Q: The target is a YbjN domain-containing protein from Tessaracoccus, with this sequence: MASWDELKAFVHREWNATDLDDNNLQLVFELPSLRSQAVVVEHASNEEADWVKFKSAIGQLSEIDLWTAAEALSRKVVGGIIVEEGYVVVVSAMPLANVDRTDIIETMFRITSIADELENQFLGTDSI

The starting binder is a nanobody: EVQLVESGGGLVQAGGSLRLSCVASGISISNPNMAWYRQPPGNERDWVATILGDALIYADSVKGRFTVSRDNAKNTLYLQMNSLEPEDTATYYCWDFTNDIWGQGTLVTVSS

Where does it sit?

A: All structures and outcomes here are computed predictions, not measurements. The site spans the target helix from T102 to D116, the strand from F29 to P32, and R13 to N16. Numbering is sequential along each chain, not by an antibody scheme.

Q: What does the first trial, D100K in the binder's CDR3, do?

A: D100 only grazes target T102. With lysine the design ranks worse, so the start remains the running best. The variant has no reliable pose, and so faint a contact doesn't explain the loss.

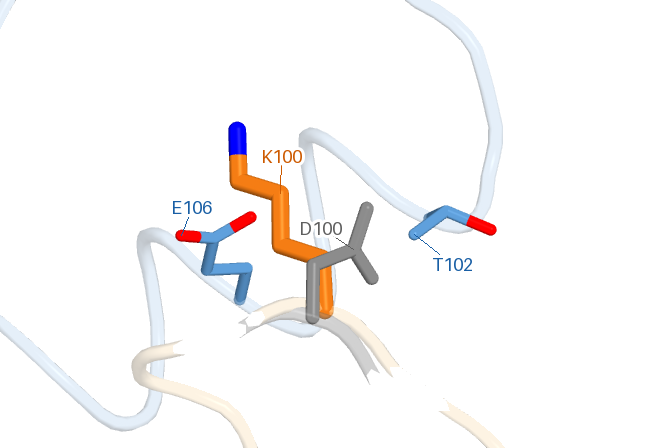
D100K near target T102 and E106, with the old side chain gray, the new one orange and target residues blue. The close-ups each come from a single predicted structure, whose polar contacts are dashed; the description keeps to bonds found in a majority of the models.

Q: And L52Q/L56M, in CDR2?

A: L52 rests against target F109, T112 and S113, while L56 brushes target E30, L31 and P32. The pair ranks worse and is dropped. Its placement is uncertain. Polar glutamine may suit the F109 ring poorly, but either edit could be responsible.

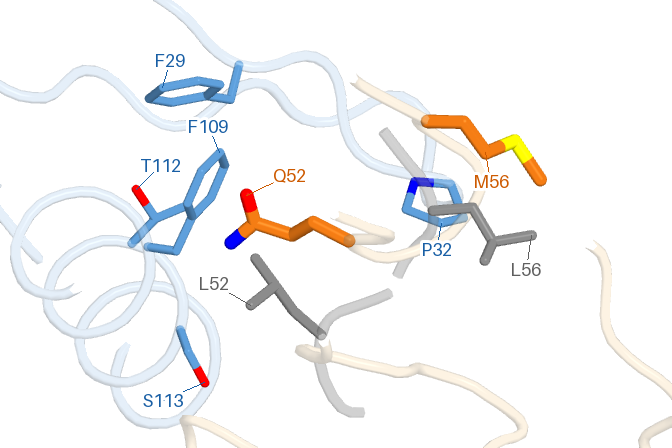
L52Q/L56M with target F29, P32, F109, T112 and S113.

Q: What about I57N?

A: I57, also in CDR2, lies against target F29 and L31. The variant is far less likely to bind, by the model. No clear pose emerges, but asparagine is probably too polar for that hydrophobic patch.

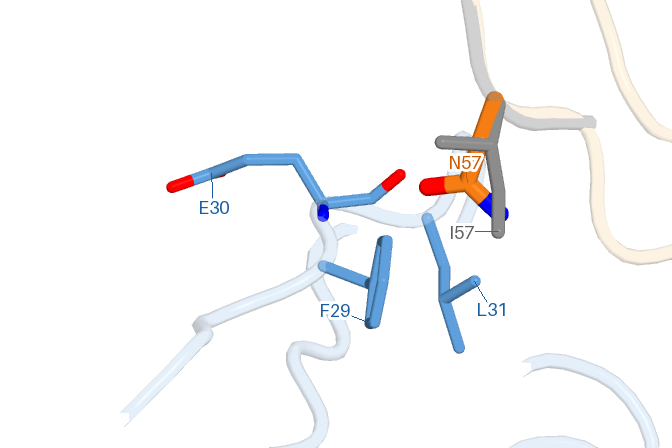
I57N beside target F29, E30 and L31.

Q: How does T98H fare?

A: T98, in CDR3, has no lasting contact with the target. The edit ranks better and gives a new running best. H98 hydrogen-bonds to target E106 and R110, and binder N33 gains a hydrogen bond to R110 too. Histidine's longer, polar side chain seems to reach charged groups that threonine cannot.

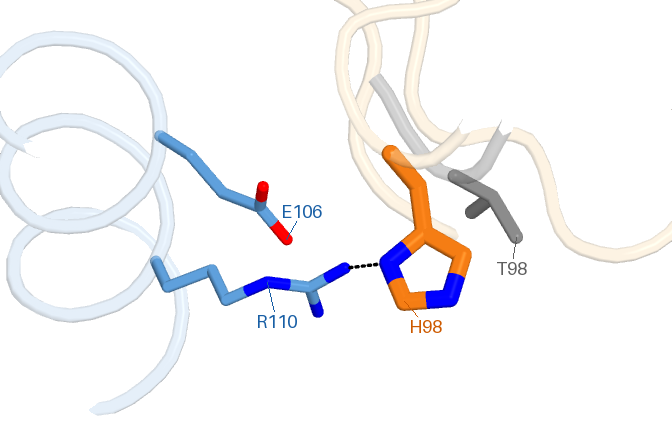
T98H with target E106 and R110.

Q: With H98 in place, what does L52Y do?

A: L52 now touches target F109, R110 and S113. Tyrosine ranks worse, so leucine stays. Y52 meets target F29, L31, F109, T112 and S113, but the binder sits differently. The bulky ring may force that shift, so a wider reach need not mean a better fit.

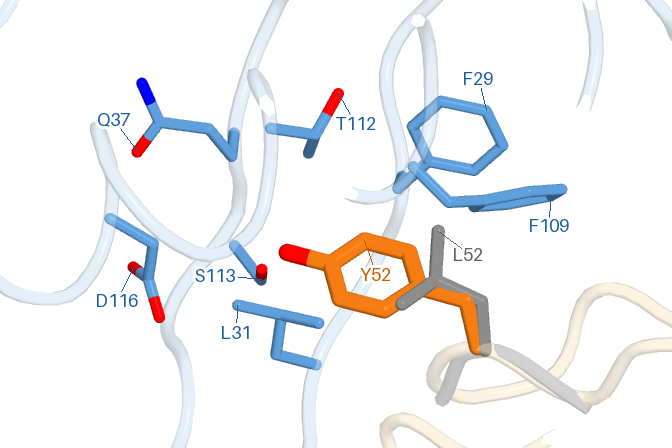
L52Y among target F29, L31, F109, T112 and S113.

Q: And L52I/G53N?

A: L52 has those same helix contacts, and its neighbor G53 has no steady target partner. This design is more likely to bind, by the model, and both edits carry forward. I52 lies against target F109 and R110, N53 makes no stable contact, and binder H98 now also presses on target E106. Isoleucine's branching may fit the helix better, or asparagine may steady the loop; the trial cannot separate them.

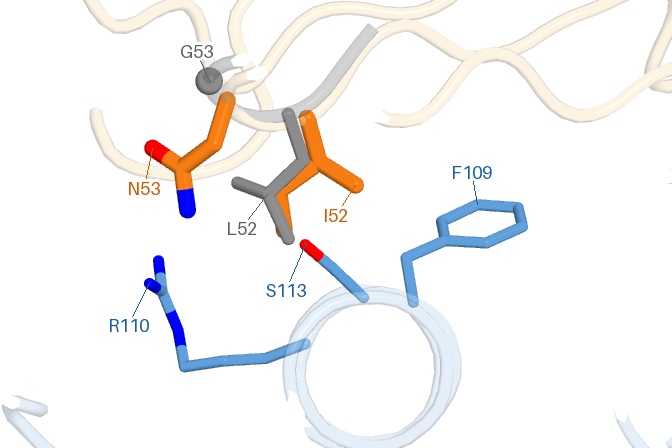
L52I/G53N near target F109, R110 and S113.

Q: What comes of I52L/L56V?

A: I52 sits on target F109 and R110, and L56 on target P32. The result ranks far worse than the running best and cannot be placed reliably. Both edits keep the side chains hydrophobic, which suggests that shape matters at one or both positions.

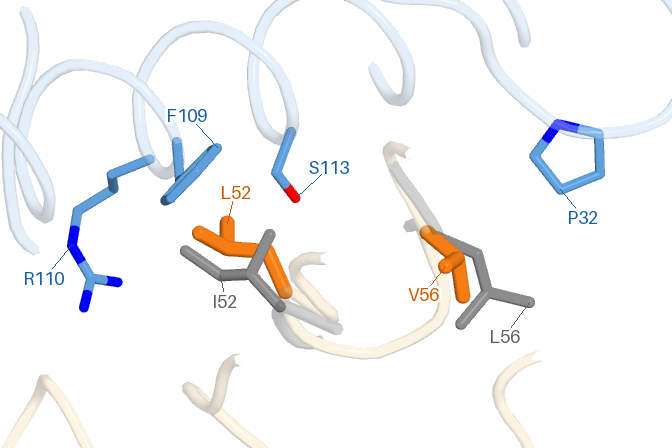
I52L/L56V with target P32, F109, R110 and S113.

Q: What about L56V/I57L?

A: L56 touches target P32, while I57 contacts target F29, F109 and T112. This pair also ranks far worse, with no dependable pose. Sharing L56V with the previous trial casts suspicion on the shorter valine, though it is never tested alone.

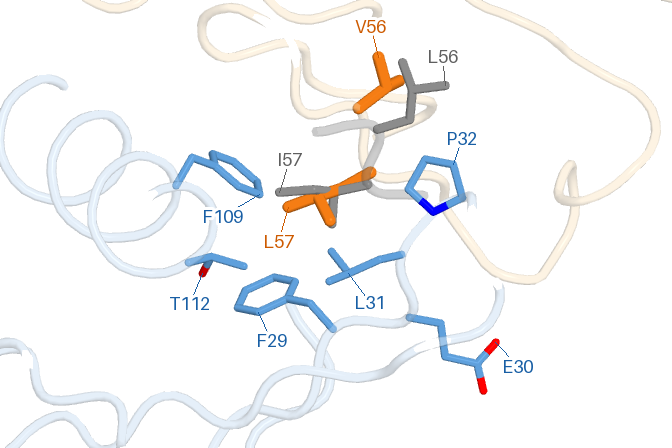
L56V/I57L beside target F29, L31, P32, F109 and T112.

Q: And I52Y?

A: It replaces the isoleucine against target F109 and R110. By the model, the variant is much less likely to bind. Its contacts are uncertain, but tyrosine has now lost to both leucine and isoleucine here, suggesting limited room.

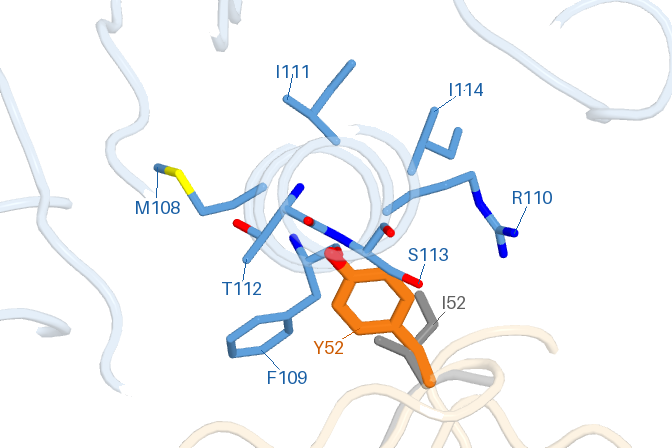
I52Y against the target helix around F109, R110 and S113.

Q: How does L56I/I57M do?

A: L56 starts on target P32, and I57 on target F29, F109 and T112. The design ranks far worse. I56 only skims target E30 and P32, and M57 keeps F29 and F109 but loses T112. Looser packing at either position could account for it.

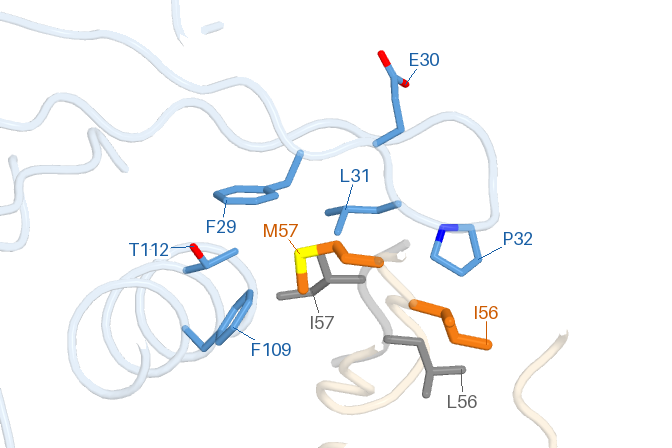
L56I/I57M with target F29, E30, P32, F109 and T112.

Q: What happens with I52Y/H98M?

A: I52 meets target F109 and R110, and H98 both touches and hydrogen-bonds to target E106. Together the edits rank far worse, leaving the pose unresolved. Methionine cannot replace that hydrogen bond, but I52Y alone already does badly, so the cost of H98M is unknown.

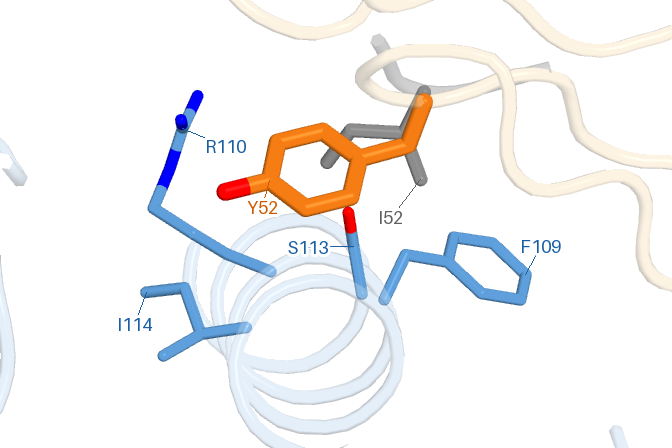
I52Y near target F109, R110, S113 and I114.

Q: And T50Q/F97L?

A: T50 in CDR2 and F97 in CDR3 both lean on target F109, and F97 also on target E106. Binding is far less likely, by the model, and no trustworthy pose appears. Glutamine may crowd F109, or leucine may cover it less well than an aromatic ring.

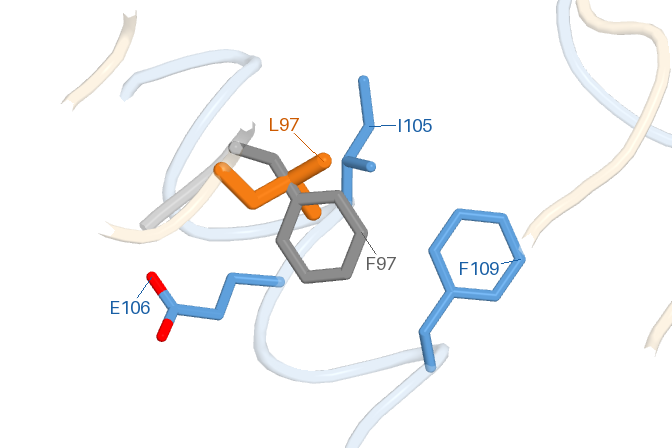
F97L with target I105, E106 and F109.

Q: What does H98Q do on its own?

A: It swaps out the ring that hydrogen-bonds to target E106. Glutamine ranks far worse, and its contacts cannot be assigned. Since it can also form hydrogen bonds, histidine's rigid shape and packing probably matter as well.

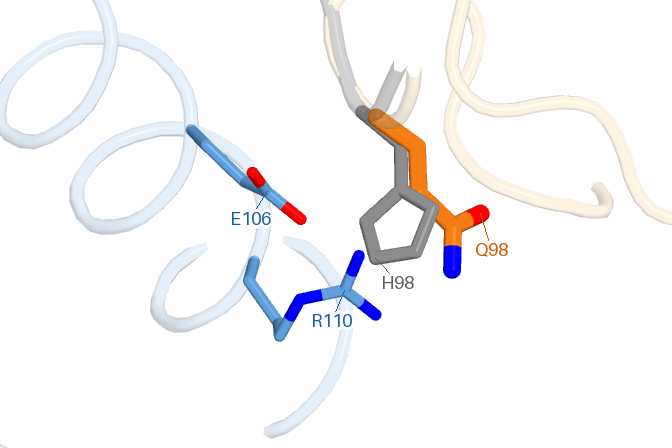
H98Q beside target E106 and R110.

Q: What about T50L/I57T?

A: T50 touches target F109, and I57 spans target F29, F109 and T112. The variant ranks far worse, so the running best still carries just L52I/G53N/T98H. There is no firm pose to inspect. Threonine at 57 may give up hydrophobic contact, as asparagine presumably does, though leucine at 50 could also be too large.

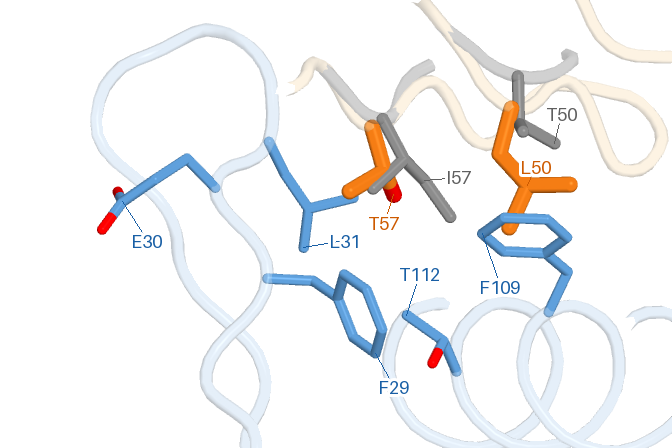
T50L/I57T among target F29, L31, F109 and T112.

Q: How does S30D/A55L fare?

A: Binder S30, in CDR1, makes no steady contact, and A55, in CDR2, touches target S113. The pair ranks better and becomes the running best. L55 reaches target L31, T112 and S113, while D30 finds no lasting partner. Binder L56 loses target P32, and I57 loses target T112. Leucine plausibly fills space between strand and helix, but a contribution from D30 cannot be excluded.

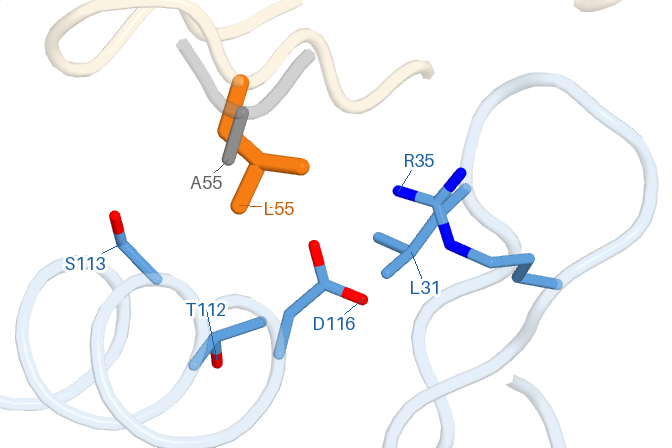
A55L with target L31, R35, T112, S113 and D116.

Q: And I57A/F97Y?

A: I57 now rests on target F29, L31 and F109, and F97 on target E106 and F109. This design is far less likely to bind, by the model, and is not kept. Its pose is unclear. Alanine may leave a cavity, or tyrosine's hydroxyl may fit poorly against the helix.

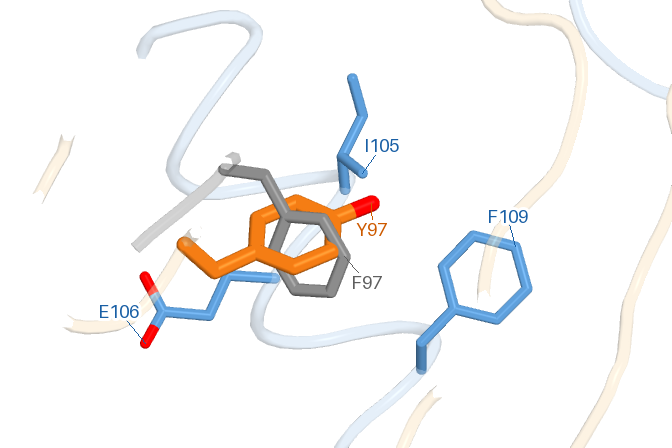
F97Y near target I105, E106 and F109.

Q: Which design is best overall?

A: The one carrying S30D/L52I/G53N/A55L/T98H, which ranks far better than the start, with moderate confidence in its predicted interface. Its sequence is: EVQLVESGGGLVQAGGSLRLSCVASGISIDNPNMAWYRQPPGNERDWVATIINDLLIYADSVKGRFTVSRDNAKNTLYLQMNSLEPEDTATYYCWDFHNDIWGQGTLVTVSS

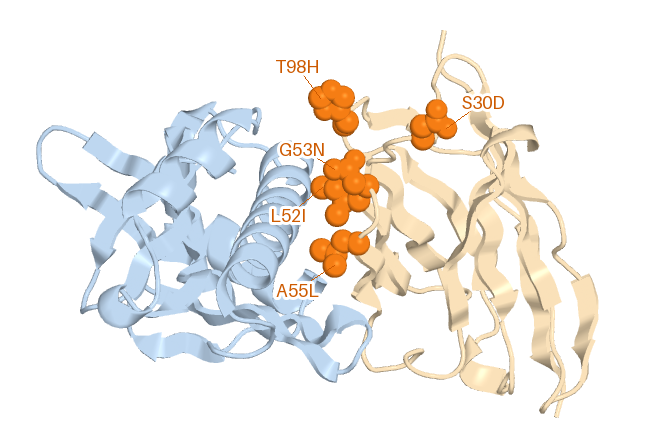
The final complex, with the target pale blue, the binder pale orange and side chains that differ from the start as orange spheres.

Q: What does this target want from a binder?

A: The predictions favor closely fitted hydrophobic side chains over target F29, L31 and F109. Binder I52, L55 and I57 supply them, alongside W47, T50 and F97. Next to that patch, they favor histidine at binder 98, hydrogen-bonded to target E106.

Untested binder positions also carry the modelled interface. W95 covers target T102 and I105, E44 and D46 form salt bridges with target R13, and K63 pairs with target E30. Binder N33, Y37 and D60 hydrogen-bond to target R110, E14 and N16, respectively.

The predictions disfavor tyrosine at binder 52, asparagine at 57 and glutamine at 98. Every paired edit that changes T50, L56, I57 or F97 also ranks worse, even with conservative swaps, so those residues are best kept, although the pairs leave individual blame unsettled.